A glutamate on a helix stood out at the binding site of this bacterial ubiquitin-like domain-containing protein, placing a negative charge beside a hydrophobic patch and an exposed strand. The binder was a nanobody. All structures and binding effects here were computed rather than measured, and may be mistaken.

Target sequence: MSQISVTLVRADTNQEFDVELPDDASIQELLPALVKELGLPLTGPDGNQVAYELSNKRTGREYKEADSLGSAGTKSGDVLLLTSTFVAGARA

Starting nanobody: QVQLQESGGGLVQAGGSLRLSCAASGRTDSIITMGWFRQAPGKEREFVTAISMRGGSTNYADSVKGRFTISRDNAKNTAYLQMNSLKPEDTAVYYCAGKVTIDGSLFIRLLYWGQGTQVTVSS

Computed backbone of the complex, before any changes:
């Protein structure tokens, strides 16, 4: 139940956020909470759903949904990149 | 979202006093800790002090113990930093910081920063 302090960067805007995250929670649990708090869009300009992905700048690793920050080797002080993409077939 | 606004910075002679305020707005009921960091030119931002908004416990950097006092007014969502016996080495931009819980069950916390206020202590 230890906390990791990281910098979260929204890749499309380069906005930076300082966050403390548990190292044992799954990305599937963490990512929706972060998206909600930061007010990030859930739909794109054409009405498609937006998917968010997280990667670690230092390791180059993209986190999988079942990963935890600890299992993926995340260190305090790491920079995590939050990238958006559109989900194919999500229409109005 | 939370916004933090510092006030009370300025120029003071060594041995003098200043009182900084940090007023929080927005989702202030989510703030669990308020505190102060400072950054002198060419140096990294360093921790100064913090106070729990829920329990009132305080923590101080060794360099300011006995000279600085943090307090809070929960009704105004404001933290105060009383700085006494100021030294030229206290010269820095002072940043208010607020730690917000965004999911208590996952212990996810976001750190919000104020814009900073300049404190200059002349010898």
């Amino acid at each position: 139940m230890s906390q990791i302090s990281v910098t979260l960067v929204r890749a499309d805007t380069n906005q930076e956020f300082d966050v403390e995250l548990p190292d044992d929670a799954s990305i599937q649990e963490l990512l929706p909470a972060l998206v909600k708090e930061l007010g990030l869009p859930l739909t794109g300009p054409d009405g498609n759903q937006v998917a968010y992905e997280l990667s670690n700048k230092r390791t180059g690793r993209e986190y999988k949904e079942a990963d935890s920050l600890g299992s993926a080797g995340t260190k305090s002080g790491d920079v995590l990149l939050l990238t958006s993409t559109f989900v194919a077939g999500a229409r109005a | 979202q939370v916004q933090l606004q510092e006030s009370g910075g300025g120029l003071v002679q060594a041995g003098g006093s200043l009182r900084l305020s940090c007023a929080a707005s927005g989702r202030t009921d989510s703030i669990i800790t308020m505190g102060w960091f400072r950054q002198a030119p060419g140096k990294e931002r360093e921790f100064v002090t913090a106070i729990s908004m829920r329990g009132g416990s305080t923590n101080y950097a060794d360099s300011v113990k006995g000279r600085f006092t943090i307090s809070r007014d929960n009704a105004k969502n404001t933290a105060y930093l009383q700085m006494n016996s100021l030294k030229p080495e206290d010269t820095a931009v002072y940043y208010c910081a607020g730690k917000v819980t965004i999911d208590g069950s996952l212990f996810i916390r976001l750190l919000y920063w104020g814009q900073g206020t300049q404190v200059t202590v002349s010898s």

That glutamate, target Glu37, met binder Arg27, Ile102 and Tyr112. The binder's CDR3 loop also paired with the strand backbone at target Asp18 and Glu20. Numbering is sequential along each chain, not by antibody convention. Each candidate was made from the best design so far, the parent, and all substitutions were in the binder.

## Candidate 1

Arg109Lys and Leu111Thr changed the residues whose backbones bonded to target Glu20 and Asp18. Together they raised predicted affinity and were carried forward. Both backbone bonds survived, while Lys109 gained packing against target Glu20 and position 111 lost it against Asp18. Threonine may have suited that acidic neighbour better than leucine.

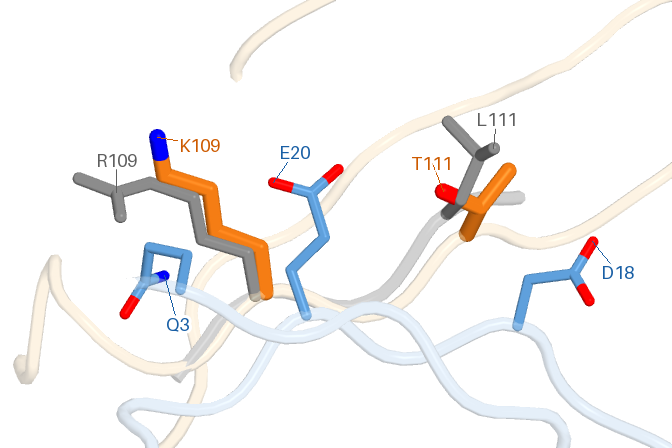
Arg109Lys and Leu111Thr near target Gln3, Asp18 and Glu20, with old side chains gray, new ones orange and target residues blue. Dashes in these pictures mark polar contacts in a single prediction; the description keeps to bonds found in a majority of the models.

## Candidate 2

Asp103Trp, Phe107Ile and Leu110Lys replaced residues touching target Ala33, Gln3 and the Phe17/Val19 pair, respectively. The modelled interface was far worse than the parent's. No reliable binding arrangement emerged, leaving the cause open.

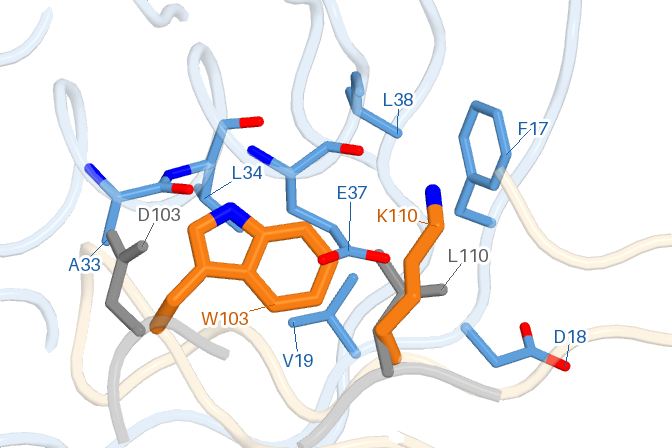
Leu110Lys and Asp103Trp overlaid on the parent's pose, near target Phe17, Val19 and Ala33.

## Candidate 3

Lys99Asn, Ile102Leu and Asp103Leu altered a salt bridge to target Glu20 and residues resting against target Glu37 and Ala33. This variant was predicted to bind far more weakly. It could not be placed with confidence; removing two charges may have unsettled the loop.

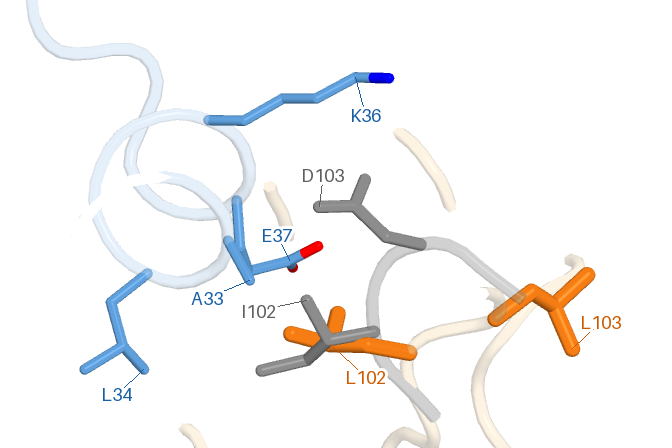
Ile102Leu and Asp103Leu beside target Ala33 and Glu37.

## Candidate 4

Leu110Val, Thr111Val and Tyr112Ser changed a stretch contacting target Phe17, Asp18, Val19 and Glu37. They lowered predicted affinity. Val110 touched target Val19 and Glu37 but no longer Phe17, and Ser112 lacked tyrosine's hydrogen bond to Glu37. The shorter side chains probably lost reach, which extra packing by binder Phe107 and Val111 did not offset.

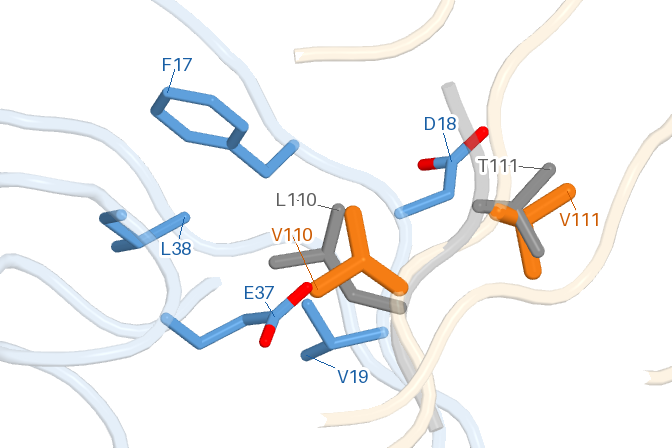
Leu110Val and Thr111Val beside target Phe17, Asp18 and Val19.

## Candidate 5

Ile32Leu changed a CDR1 residue without lasting target contact, while Asp103Asn and Leu110Arg changed residues against target Ala33 and Phe17/Val19. The computed interface was far poorer than the parent's. There was no dependable pose to explain why.

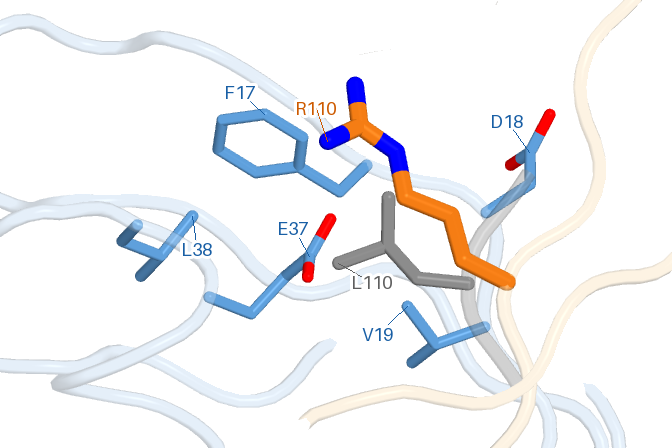
Leu110Arg near target Phe17, Val19 and Glu37.

## Candidate 6

Ile102Tyr, Asp103Glu and Lys109Thr replaced the neighbours of target Glu37, Ala33 and Glu20. The result was a much weaker predicted binder, with no settled placement. Larger side chains at 102 and 103 may have crowded the target helix.

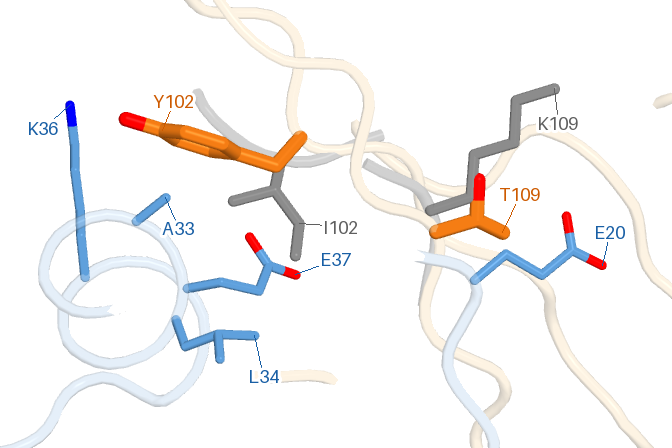
Lys109Thr and Ile102Tyr with target Glu20, Ala33 and Glu37.

## Candidate 7

Ile102Asn and Ile108His exchanged isoleucines lying against target Glu37 and Leu21/Leu30. Predicted affinity fell sharply, and the complex became uncertain. A polar histidine plausibly fitted poorly among the target's leucines, though its effect was not isolated.

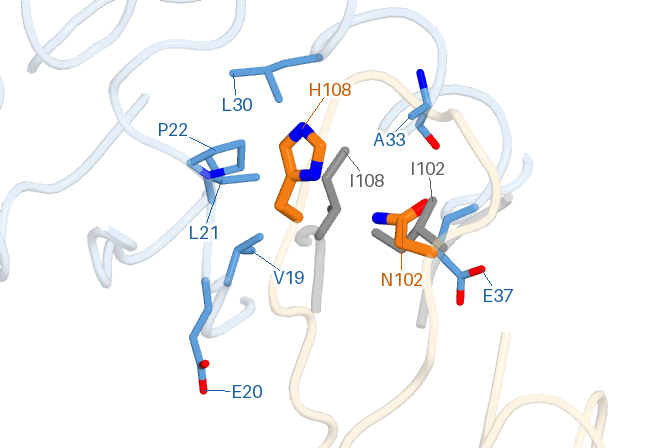
Ile108His and Ile102Asn overlaid on the parent's pose, near target Leu21, Leu30 and Glu37.

## Candidate 8

Asp103Asn, Phe107Pro and Leu110Arg revisited the residues touching target Ala33, Gln3 and Phe17/Val19. The modelled interface was far better, and this became the parent.

Asn103 hydrogen-bonded to target Glu37, which aspartate would tend to repel. Pro107 kept the backbone bond to target Gln3, and Arg110 lay against target Phe17 and Val19. Binder Ile108 reached target Leu34, while binder Arg27 and Tyr112 released Glu37. Candidate 5 had shared Asp103Asn and Leu110Arg, so proline may have helped by stiffening the loop, although that candidate also carried Ile32Leu.

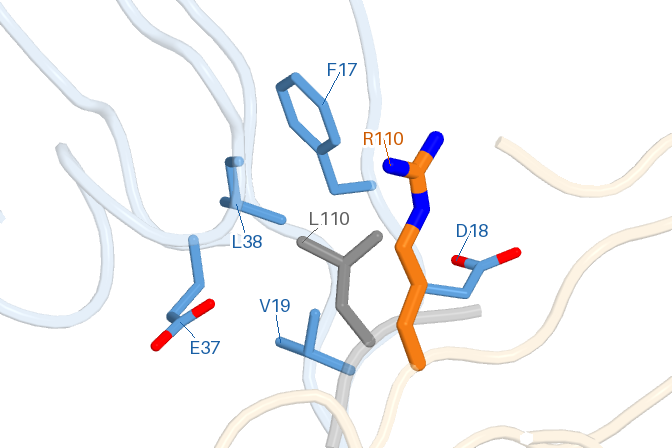
Leu110Arg beside target Phe17, Val19 and Glu37.

## Candidate 9

Lys99Tyr and Leu106Asn replaced the salt-bridge partner of target Glu20 and a leucine against target Glu29. This variant was expected to bind much more weakly than its parent. No trustworthy pose emerged; asparagine may have covered the helix surface less well than leucine.

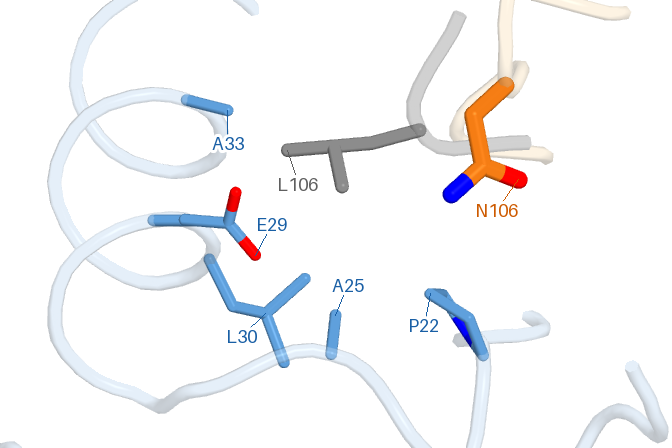
Leu106Asn overlaid on the parent's pose, near target Pro22, Glu29 and Leu30.

## Candidate 10

Ile102Val, Ile108Phe and Arg110Leu altered contacts with target Glu37, the Leu21/Leu30/Leu34 patch and Phe17/Val19. They greatly lowered predicted affinity. All three new residues touched target Glu37, and binder Tyr112 bonded to it again, but Asn103 lost its hold there. Phe108 missed target Leu30, and Lys109 lost a hydrogen bond to target Gln3. The bulky ring may have shifted the loop.

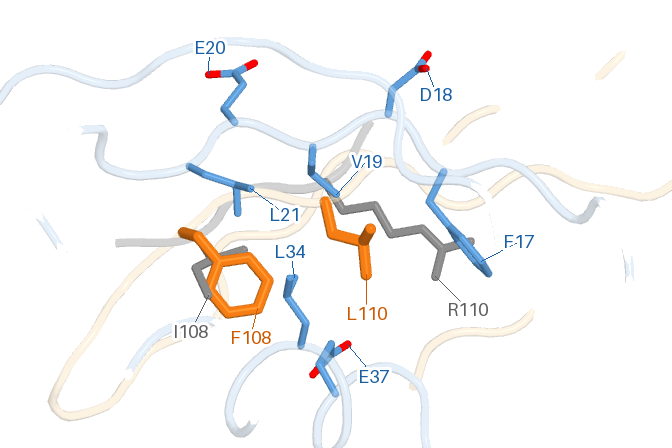
Ile108Phe and Arg110Leu among target Phe17, Val19, Leu21 and Leu34.

## Candidate 11

Ile32Leu and Ser52Glu changed residues without stable target contacts, and Lys99Leu replaced the lysine paired with target Glu20. The predicted interface was better, so all three were kept. Leu32 and Glu52 stayed out of contact, Leu99 only grazed target Glu20, and binder Leu106 gained target Leu30. With a salt bridge gone, the contacts did not clearly explain the gain.

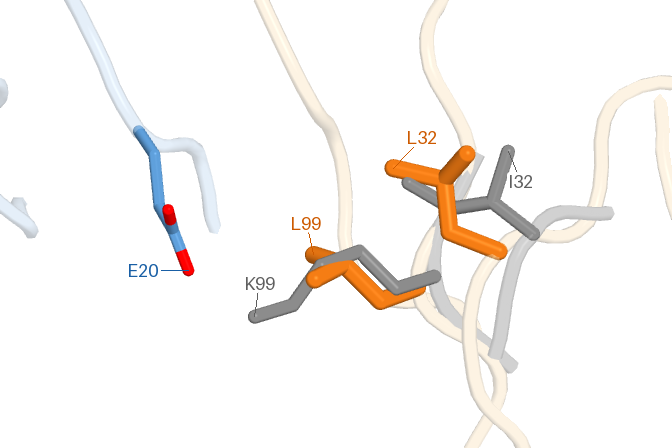
Lys99Leu and Ile32Leu, with target Glu20.

## Candidate 12

Ile102Phe, Pro107Lys and Ile108Leu changed residues meeting target Glu37, Gln3 and the leucine patch. The variant was a far weaker binder by prediction and lacked a convincing pose. Losing proline's rigidity or isoleucine's branching near the backbone could have loosened the loop.

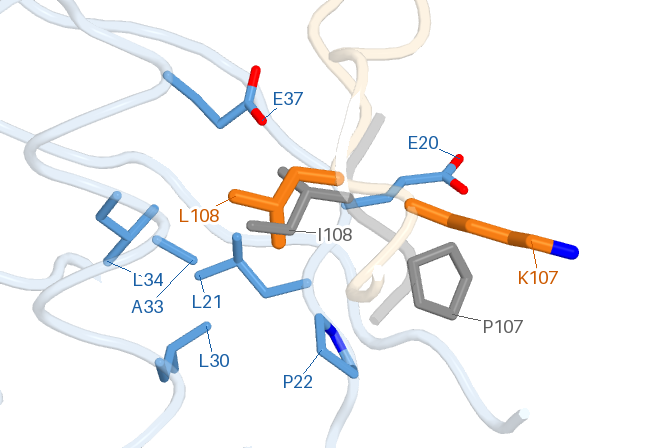
Ile108Leu and Pro107Lys near target Leu21, Pro22, Leu30 and Leu34.

## Candidate 13

Pro107Tyr, Ile108Val and Thr111Ala replaced residues at target Gln3, the leucine patch and Asp18. Computed affinity dropped steeply, and the binder's position was unresolved. Valine may have underfilled the patch, but either accompanying substitution could also have been responsible.

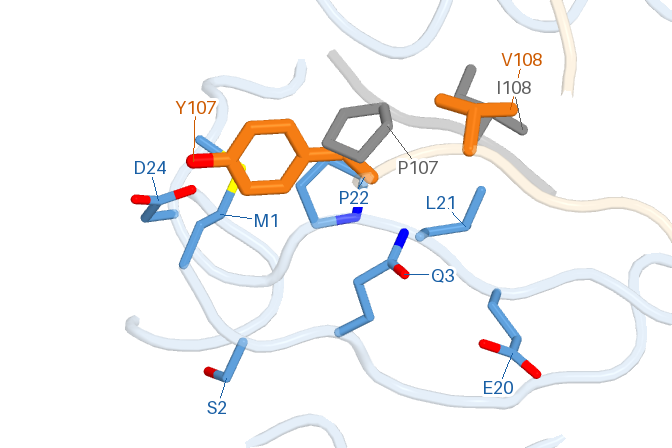
Ile108Val and Pro107Tyr overlaid on the parent's pose, near target Gln3, Leu21 and Pro22.

## Candidate 14

Ile102Asn and Thr111Ile changed a residue against target Glu37 and one backbone-paired with target Asp18. The modelled interface was much worse than the parent's. Both contacts persisted, Ile111 added packing, and binder Arg27 regained its salt bridge, but Asn103 let go of target Glu37. That loss may have outweighed the added contacts.

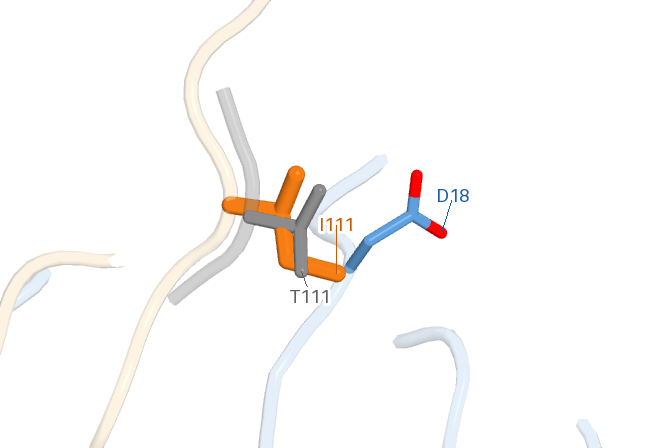
Thr111Ile beside target Asp18.

## Candidate 15

Gly55Asp and Thr101Leu changed residues with no persistent target contact, while Leu99Arg replaced the leucine grazing target Glu20. This variant was a stronger predicted binder and became the parent. Arg99 lay against target Glu20 and formed a salt bridge, and binder Leu106 reached target Pro22. Charge pairing was a plausible reason, though Asp55 and Leu101, still out of contact, could have acted indirectly.

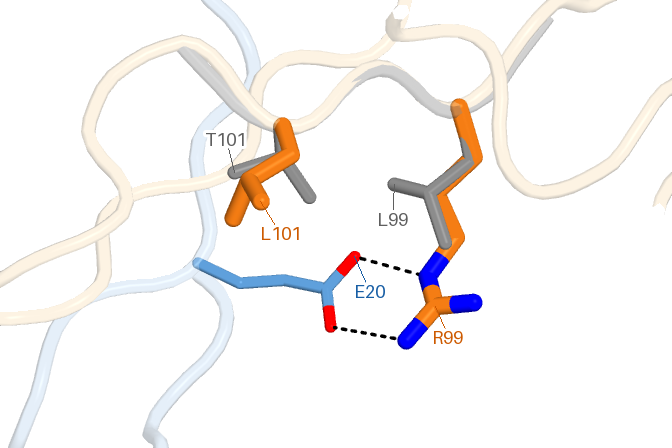
Leu99Arg and Thr101Leu, with target Glu20.

## Candidate 16

Ile102Tyr, Leu106Ile and Lys109Arg replaced residues contacting target Glu37, Pro22/Glu29/Leu30 and Gln3/Glu20. They sharply reduced predicted affinity. The new residues kept those contacts, and Ile106 added target Ala33, but binder Asn103 lost target Glu37 and Ile108 lost target Leu30. The damage seemed to fall on neighbouring loop positions.

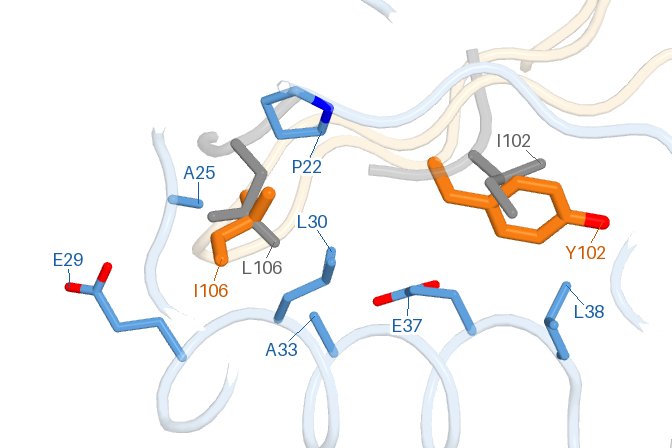
Leu106Ile and Ile102Tyr near target Pro22, Glu29, Leu30 and Glu37.

## The resulting design

Candidate 15 was the best overall, with far better predicted binding than the start. It carried Ile32Leu, Ser52Glu, Gly55Asp, Lys99Arg, Thr101Leu, Asp103Asn, Phe107Pro, Arg109Lys, Leu110Arg and Leu111Thr.

Final sequence: QVQLQESGGGLVQAGGSLRLSCAASGRTDSILTMGWFRQAPGKEREFVTAIEMRDGSTNYADSVKGRFTISRDNAKNTAYLQMNSLKPEDTAVYYCAGRVLINGSLPIKRTYWGQGTQVTVSS

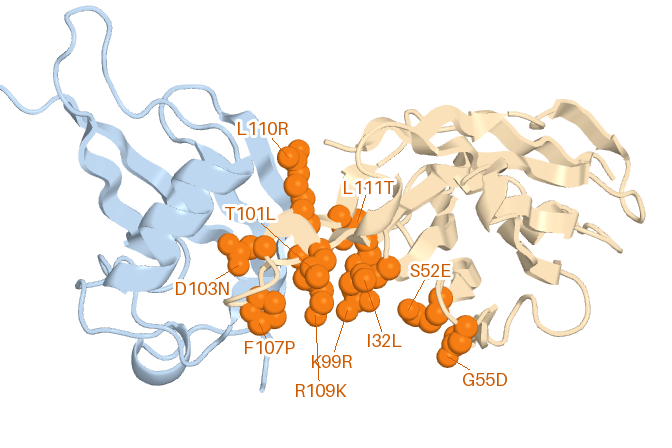
The final complex, with the target pale blue, the binder pale orange and side chains differing from the start as orange spheres.

The predictions favored a CDR3 that held both strand and helix. Along the strand, binder Lys109 and Thr111 supplied backbone bonds to target Glu20 and Asp18, supported by positively charged Arg99 and a hydrogen bond from framework Trp113. The long side chain of Arg110 covered target Phe17 and Val19, and rigid Pro107 sat at target Gln3. Toward the helix, the favored binder residues were aliphatic Leu106 and Ile108 on the hydrophobic patch, with Ile102 and a neutral hydrogen-bond donor, Asn103, at target Glu37.

The predictions argued against shortening binder positions 110 and 112 together, giving up Pro107, or trading the Asn103 hydrogen bond for more packing. Above all, they favored keeping Ile102 and Ile108: although neither was changed alone, every candidate that replaced one, even conservatively, fared far worse.